# Tuning an antibody Fv against a TfoX/Sxy family protein

The target is a TfoX/Sxy family protein from Chitinophagaceae: MAFDEKMADRVRELIAPASANVEEKKIFGGLCFMVDDKMCVGVKADHIMLRIDPALTEGALEEEGCKPMVHGGKTMPGFVFVDNSALRTKKQLEHWVERALAYNKLASPSKKKTAAAPKKKAAAKKK

The starting Fv, with heavy chain (HC) and light chain (LC) each numbered sequentially: VH: QVQLVQSGAEVKKPGASVKVSCKASGYTSIYSLVNWMRQAPGQGLEWMGWIFTGTGKTTYADKFQGRVTFTLDTSISTAYMELSRLRSDDTAVYYCARDDLSPNPNQGPKWGQGTLVTVSS VL: DVVMTQSPLSLPVTLGQPASISCRSSQSVDNGEGVSLLHWYLQKPGQSPQLLIYLASHRAWGVPDRFSGSGSGTDFTLKISRVEAEDVGVYYCMQAFYRPYTFGQGTKLEIK

Folding the sequences together gives this model.
């Protein structure tokens, strides 16, 4: 399915200098940027999805164009959607992507709590 | 880097109102939550709600809905909490805590020094 | 409301010895991706509370590494590897997943 290719280029430009371990995965309806093997930013057709600090999510949801992720009728702290209309300028996009990168750097490396599950191989994408 | 200074202690009679101020000094962001908590003597902490400095939107804990009002005066970087129809069990130290929504999540909120409100007949 | 239960409520400790405080919530405070919206505060005598640990395990800025947090779901622990005189005060856990946000009863740490 389609995603906003120009938005994806804008996000890629901001993420690329932040880590040597960036993978892009095409998913249903979008392009997901994996940073250090963790979801960081997803680009969809008319919005982006970001993983941010769960403790700061309540405040983030008060900002223009920011909406919660709801799963099973419950808000998921740490996940937000931001409409492209709130991301027109470079500074607007930087504001959100830097939050996602900051949380990504703070999270501990993934630890396996159970027996090793098969890892899905992230598809490297040409630039 | 942000410091919060609250207004001084107050003594009120039942049925009155109190308005506690919380002034920020130093750098502040328009993307801040100001939380309000209270602590009754010898008791634990109780969350009352917050106000978002960017829009003035408020969220109140259900227990206080209808009695509490949070407001802002951005010209002097001050948040206010007003609690009406005071009862003796509203006697507590009231705290503001400012949570800057910056990209550095390790900093956590800064707390004011507390304001003792005593409600007695 | 989510009930936060701390244990012990009173914790006398010899200087230089470890301390451990338990916090249990009446409901899971995990967001479903392995992150617990559980925080620890210290209220030193005569002071307002200050954040020690956020999201169960992350030390707040400026907090010494002798403080550590662990746990998930409903069971959480704060540990102090070697208690110092400045650690005296009341320790609170707090959940920020469900409104209203709720605190534990507090654990008073004292030097014996």
């Amino acid at each position: 399915m389609a995603f906003d290719e120009k938005m994806a280029d804008r996000v890629r430009e901001l993420i690329a200098p932040a880590s040597a371990n960036v993978e892009e995965k095409k998913i249903f309806g979008g392009l997901c940027f994996m940073v250090d093997d963790k979801m960081c930013v997803g680009v969809k057709a008319d919005h982006i999805m970001l993983r941010i600090d769960p403790a700061l999510t309540e405040g983030a949801l008060e900002e223009e164009g920011c909406k919660p992720m709801v799963h099973g009728g419950k808000t998921m702290p740490g996940f937000v959607f931001v409409d492209n209309s709130a991301l027109r300028t470079k500074k607007q996009l930087e504001h959100w992507v830097e939050r996602a990168l900051a949380y990504n750097k703070l999270a501990s490396p993934s630890k396996k709590k159970t027996a090793a599950a098969p890892k899905k191989k992230a598809a490297a994408k040409k630039k | 880097q942000v410091q919060l200074v609250q207004s001084g202690a107050e003594v009120k009679k039942p049925g009155a109102s109190v308005k506690v101020s919380c002034k920020a000094s130093g750098y502040t962001s328009i993307y801040s939550l100001v939380n309000w908590m209270r602590q009754a003597p010898g008791q634990g902490l109780e969350w009352m709600g917050w106000i978002f400095t960017g829009t003035g939107k408020t969220t109140y804990a259900d227990k206080f809905q209808g009695r509490v009002t949070f407001t802002l005066d951005t010209s002097i970087s001050t948040a206010y909490m007003e609690l009406s129809r005071l009862r003796s069990d509203d006697t507590a130290v009231y705290y503001c805590a400012r949570d800057d929504l910056s990209p550095n999540p390790n900093q956590g909120p800064k707390w004011g020094q507390g304001t003792l409100v005593t409600v007695s007949s | 409301d989510v009930v936060m239960t701390q244990s012990p409520l009173s914790l006398p400790v010899t200087l230089g010895q470890p301390a451990s405080i338990s916090c249990r919530s009446s409901q899971s405070v995990d967001n479903g991706e392995g992150v617990s919206l559980l925080h620890w505060y210290l209220q030193k005598p005569g002071q307002s509370p200050q954040l020690l640990i956020y999201l169960a395990s992350h030390r707040a800025w400026g907090v010494p590494d002798r403080f550590s947090g662990s746990g998930s779901g409903t069971d959480f622990t704060l540990k102090i590897s070697r208690v110092e005189a400045e650690d005296v005060g009341v320790y609170y856990c707090m959940q920020a997943f469900y409104r209203p946000y709720t605190f534990g009863q507090g654990t008073k740490l004292e030097i014996k």

Every structure and binding outcome described here is computed rather than measured.

## Around target E58 and E62

The first variant is HC F52Y + LC V35F + LC Y101N. In the starting design, our baseline, HC F52 rests against target E62, LC V35 meets target P54, and LC Y101 hydrogen-bonds to target E58. With these mutations, predicted binding appears greatly diminished. No reliable pose emerges, so the cause is unclear, and the baseline stands.

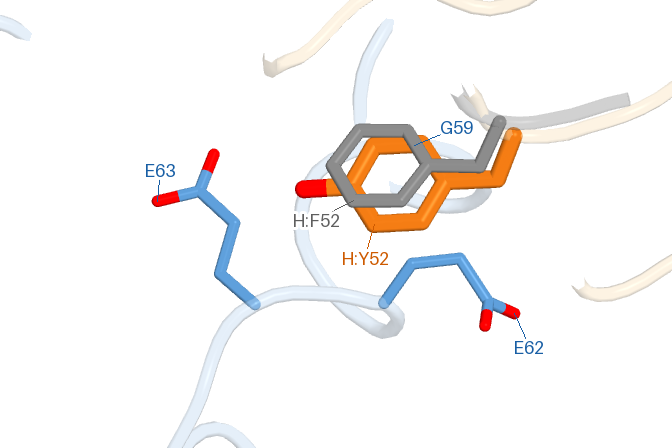
HC F52Y overlaid on the baseline pose near target G59, E62 and E63, with the old side chain gray, the new one orange and target residues blue. Here and below, any dashes link polar atoms that lie close in one sampled model; the text goes by what most predictions agree on, which may be fewer bonds.

HC F52N + HC N106Y replaces the same ring on target E62 and an asparagine that grazes target L106. Benchmarked against the baseline, it ranks far lower for predicted binding and is dropped. The complex cannot be modelled confidently. Losing the ring's packing may matter, but neither mutation is isolated.

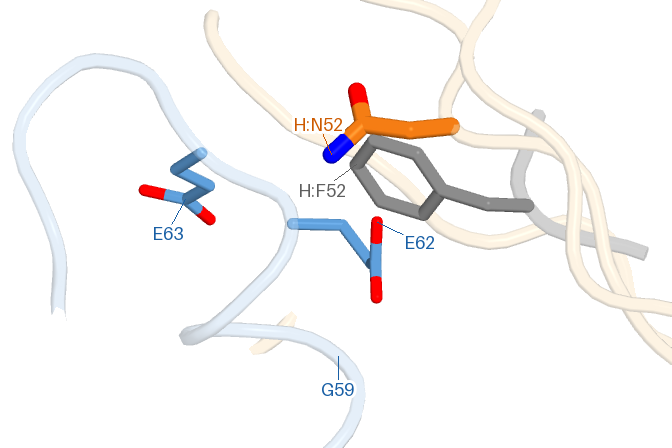
HC F52N beside target G59, E62 and E63.

In HC D99Q + LC Y101K, the old aspartate skims target A55 and L56, while the old tyrosine hydrogen-bonds to target E58. The pair seems to help predicted binding greatly and becomes the baseline. HC Q99 packs against target L56, and LC K101 forms a salt bridge with target E58. HC W50, HC F52 and LC N31 also gain packing on target E58, E63 and P77, respectively. Pairing a charge with the glutamate and removing one beside the leucine could both contribute.

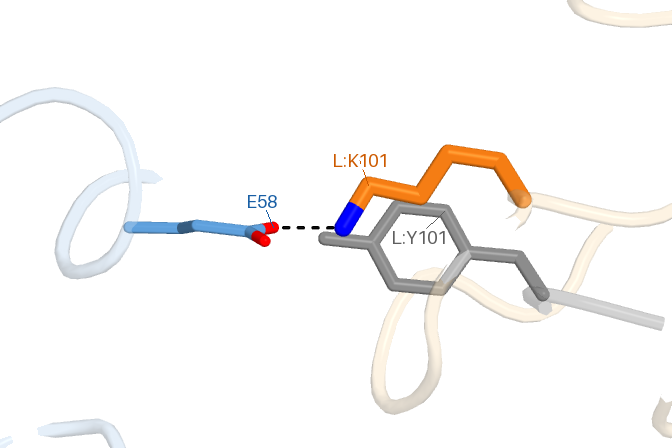
LC Y101K beside target E58.

## The light chain around target P54 and A55

LC A96D changes an alanine that only brushes target E58. We'd expect this variant to bind more strongly than the baseline, and it is carried forward. The aspartate sits close to the like charge of target E58, which should be unfavorable, so the contacts do not explain the gain.

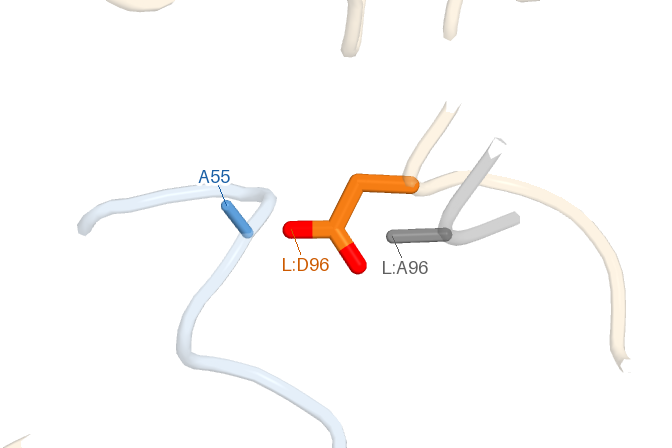
LC A96D beside target A55.

LC D96L swaps that aspartate near target E58 for a nonpolar side chain of similar shape. The computed verdict is inconsequential, and LC D96 stays. Leucine removes the like-charge pairing and lies against target A55. Since the two fare alike, filling more space than alanine may matter more here than charge.

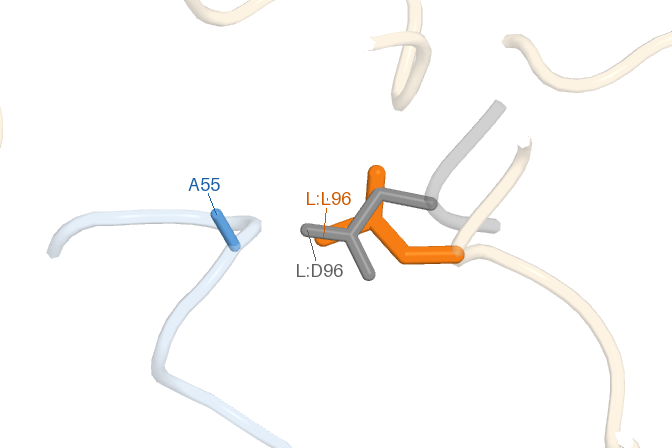
LC D96L beside target A55.

LC L37I alters a leucine that contacts target P54 and P77. In sum, the prediction is a neutral change, and leucine is retained. Isoleucine contacts target P54 and A55, and LC D96 no longer lies close to target E58. Moving the side chain's branch apparently trades one nonpolar contact for a comparable one.

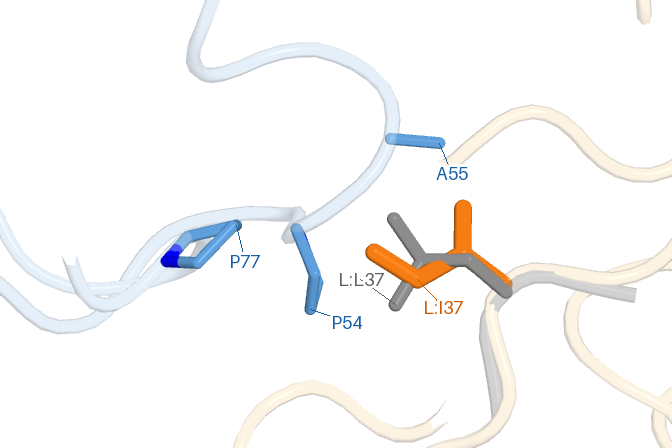
LC L37I among target P54, A55 and P77.

Next is LC G32Y + LC Y54I + LC F97L. The glycine grazes target M76, and the phenylalanine rests on target P77. LC Y54, a framework residue, hydrogen-bonds to target D53 and packs against target D53, A55 and L106. In the presence of these mutations, predicted binding appears diminished, and none is kept. LC Y32 reaches target M69, M76 and F79, and LC L97 still meets target P77, but LC I54 only skims target L106. Losing the framework tyrosine's contacts plausibly outweighs the added packing.

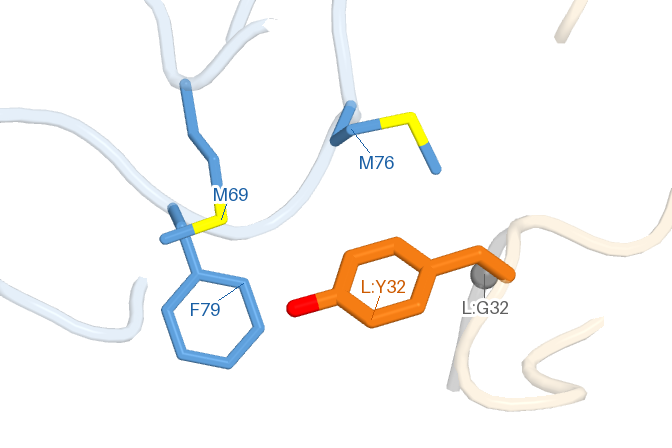
LC G32Y with target M69, M76 and F79.

LC Y54V + LC D96E replaces that same tyrosine on target D53, A55 and L106 and lengthens the acid near target E58. Against the baseline, it ranks far lower for predicted binding and is set aside. Valine makes no lasting contact, LC H58 loses target L106, and LC E96 remains near the like charge of target E58. Valine is probably too short to stand in for tyrosine, though the glutamate may add to the cost.

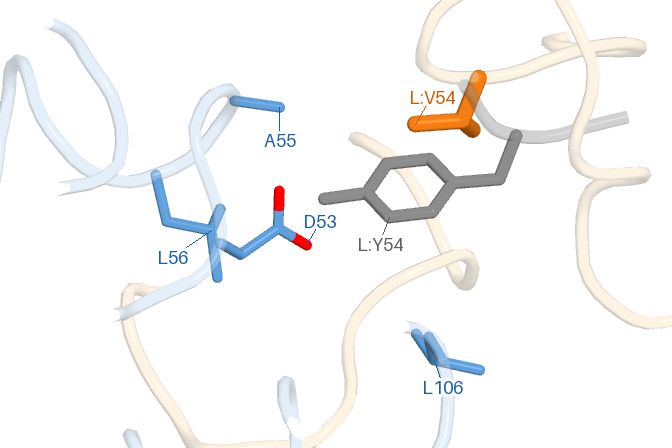
LC Y54V with target D53, A55, L56 and L106.

## The salt bridges and the proline patch

HC K57H + LC E33F + LC K101R changes three charged residues. HC K57 packs and forms a salt bridge with target E62, LC E33 lies against target M76 and F79, and LC K101 pairs with target E58. The combination seems to hurt predicted binding badly and is rejected. Without a dependable pose, only general chemistry offers clues: histidine is shorter than lysine and mostly uncharged, while arginine keeps the charge but needs a different geometry.

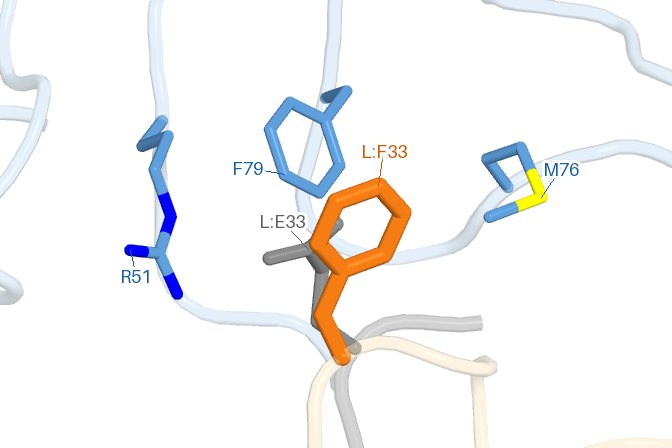
LC E33F with target R51, M76 and F79.

HC K57Y + LC R99N replaces residues that pack and form salt bridges with target E62 and E58, respectively. We'd expect much weaker binding than the baseline's, so both original residues stay. The Fv has no convincing placement. Removing two positive charges that face an acidic surface is a likely cause, though their shares cannot be separated.

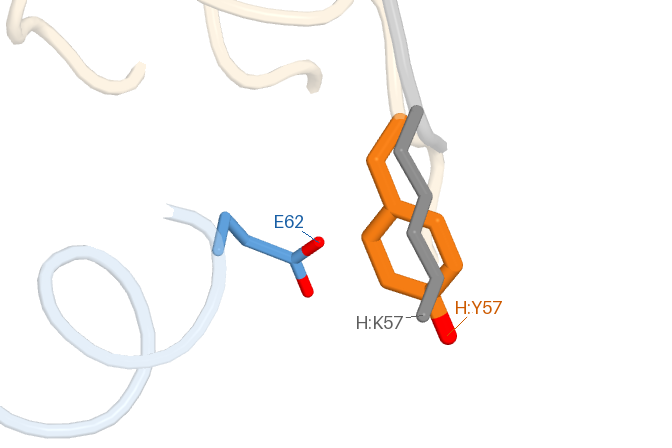
HC K57Y overlaid on the baseline pose beside target E62.

LC L37W puts tryptophan in place of the leucine on target P54 and P77. The computed verdict is strongly detrimental, and the baseline holds. No trustworthy pose results. Because isoleucine is tolerated here, the likely problem is bulk: the space beside the two prolines may not admit an indole ring.

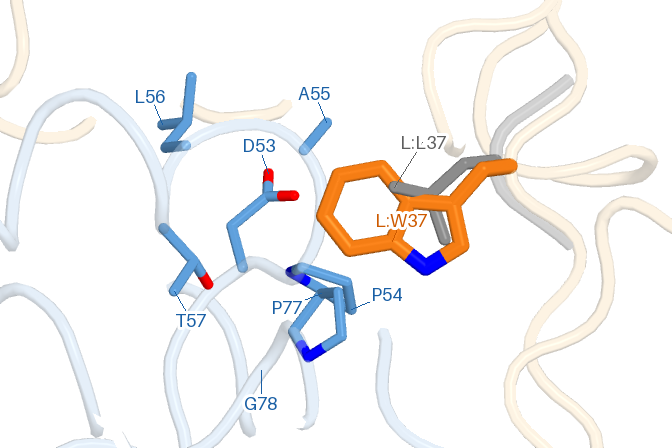
LC L37W overlaid on the baseline pose near target D53 through T57, P77 and G78.

## Target L106 and its neighbors

In HC S32A + HC Q107L + LC D96L, neither original HC residue holds a target contact, and the LC aspartate sits near target E58. Overall, this is a predicted improvement, and all three mutations enter the baseline. HC L107 packs against target L106 and LC L96 against target A55, while HC A32 still makes no stable contact. HC L33 gains packing and HC W50 a hydrogen bond with target E58, although HC K57 and HC P105 lose packing on target E62 and L106, respectively.

LC D96L was neutral alone, which points to the HC mutations or to the combination. The new leucine-to-leucine contact is a plausible contributor, but an indirect effect of HC S32A cannot be excluded.

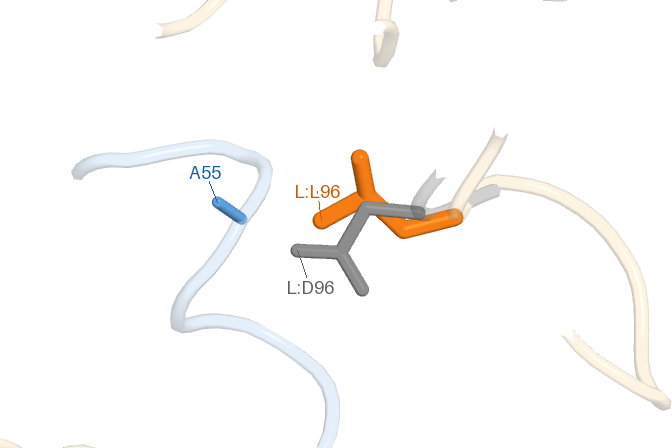
LC D96L next to target A55.

LC E33Q + LC L55I + LC H58S follows. The glutamate lies against target M76 and F79, the leucine lightly touches target D53, P54, A55 and Y103, and the histidine rests on target L106. With these mutations, modelled binding appears diminished, and the variant is dropped. LC Q33 keeps both contacts, LC I55 grazes only target A55, and LC S58 loses touch with the target. HC K57 regains its packing, but the newly gained HC L33 and W50 interactions with target E58 disappear. Reduced coverage of target L106 may explain part of the decline.

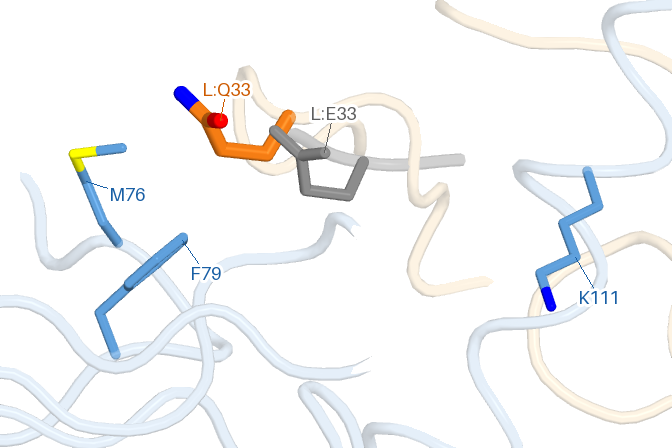
LC E33Q with target M76, F79 and K111.

HC P103W + LC H58D replaces a proline lying against target E98, R99 and A102, along with the histidine on target L106. Compared with the baseline, it ranks far lower for predicted binding and is not kept. Tryptophan merely brushes target L56, and aspartate holds no contact. HC P105 and K57 gain packing, but the same two interactions with target E58 vanish. The compact proline probably shapes the loop to fit the target helix, though losing the histidine may also count.

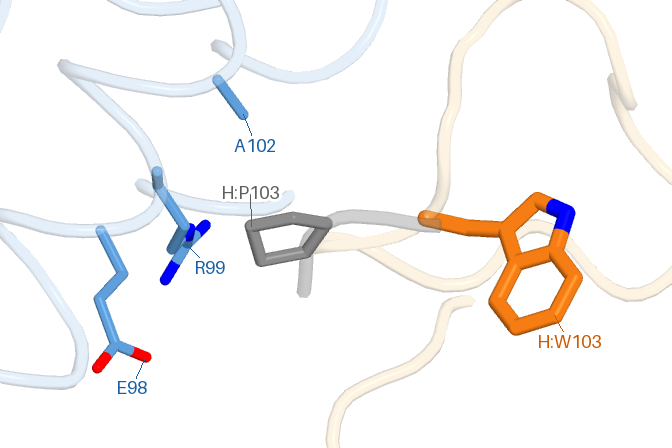
HC P103W with target E98, R99 and A102.

## Target E63 and the surface around P54

HC F52R replaces the ring that packs against target E62 and E63. This mutation seems to hurt predicted binding severely, and phenylalanine stays. Arginine packs and forms a salt bridge with target E63, but leaves target E62 and approaches the positive charge of target R99. The HC L33 packing and HC W50 hydrogen bond to target E58 are lost too. One new salt bridge apparently cannot repay the lost contacts and nearby repulsion.

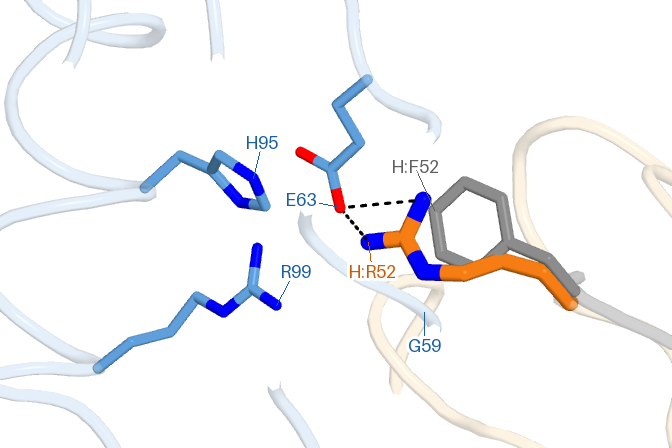
HC F52R with target G59, E63, H95 and R99, the baseline binder overlaid on the variant's pose.

LC G32M + LC Y54N revisits the glycine skimming target M76 and the tyrosine spanning target D53, A55 and L106. We'd expect weaker binding than the baseline's, so neither mutation is adopted. Methionine reaches target H71 and M76, but asparagine makes no lasting contact. HC P105 gains target L106, while HC L101 loses target L56 and LC E33 loses target M76. Every variant lacking LC Y54 fares worse, suggesting that the tyrosine matters, although it is never changed alone.

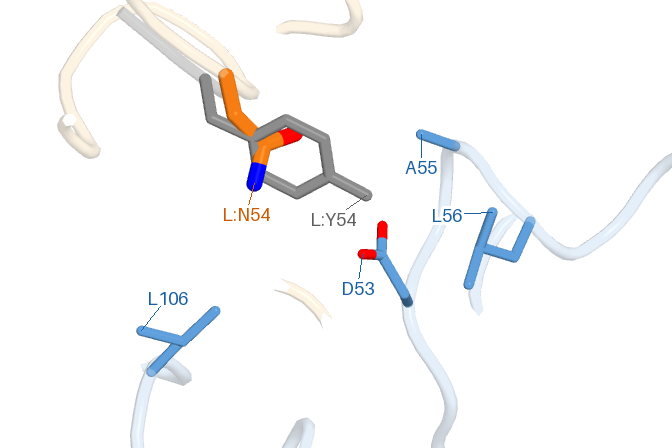
LC Y54N with target D53, A55, L56 and L106.

LC L37R + LC L96I changes two leucines, the first on target P54 and P77 and the second on target A55. The computed verdict is strongly detrimental, leaving the baseline in place. No credible pose is found. Like tryptophan, arginine may be too large for LC position 37, and it brings charge to a nonpolar patch. The isoleucine's part is unknown.

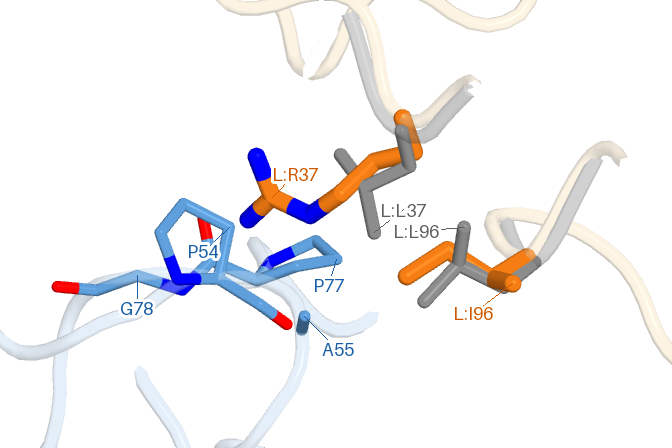
LC L37R + LC L96I overlaid on the baseline pose near target P54, A55, P77 and G78.

## The whole interface

The best design carries HC S32A + HC D99Q + HC Q107L + LC A96L + LC Y101K. Its interface is confidently modelled, and it ranks far above the start for predicted binding.

Its sequence: VH: QVQLVQSGAEVKKPGASVKVSCKASGYTSIYALVNWMRQAPGQGLEWMGWIFTGTGKTTYADKFQGRVTFTLDTSISTAYMELSRLRSDDTAVYYCARQDLSPNPNLGPKWGQGTLVTVSS VL: DVVMTQSPLSLPVTLGQPASISCRSSQSVDNGEGVSLLHWYLQKPGQSPQLLIYLASHRAWGVPDRFSGSGSGTDFTLKISRVEAEDVGVYYCMQLFYRPKTFGQGTKLEIK

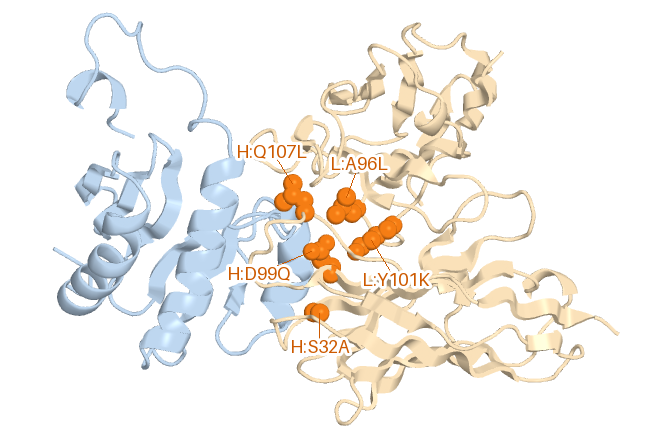
The final complex, with the target pale blue, the binder pale orange and side chains that differ from the start as orange spheres.

The predictions favor positive side chains facing the target's acidic helix: LC K101 and R99 at target E58, and HC K57 at target E62, with the rings of HC W50 and F52 packed alongside. On nonpolar patches they favor moderate bulk, with leucine or isoleucine at LC 37 against target P54. LC 96 accepts leucine or aspartate.

The preferred design also places neutral HC Q99 against target L56 and compact HC P103 against target E98, R99 and A102. It surrounds target L106 with HC L107, LC H58 and LC Y54, whose hydroxyl group suits a hydrogen bond to target D53. Most of these preferences are inferred from combined mutations.

The predictions argue most directly against tryptophan at LC 37 and arginine at HC 52. They also disfavor variants that shrink LC Y54 or H58, enlarge HC P103, put a charge at LC 37 or remove the partners of target E58 and E62.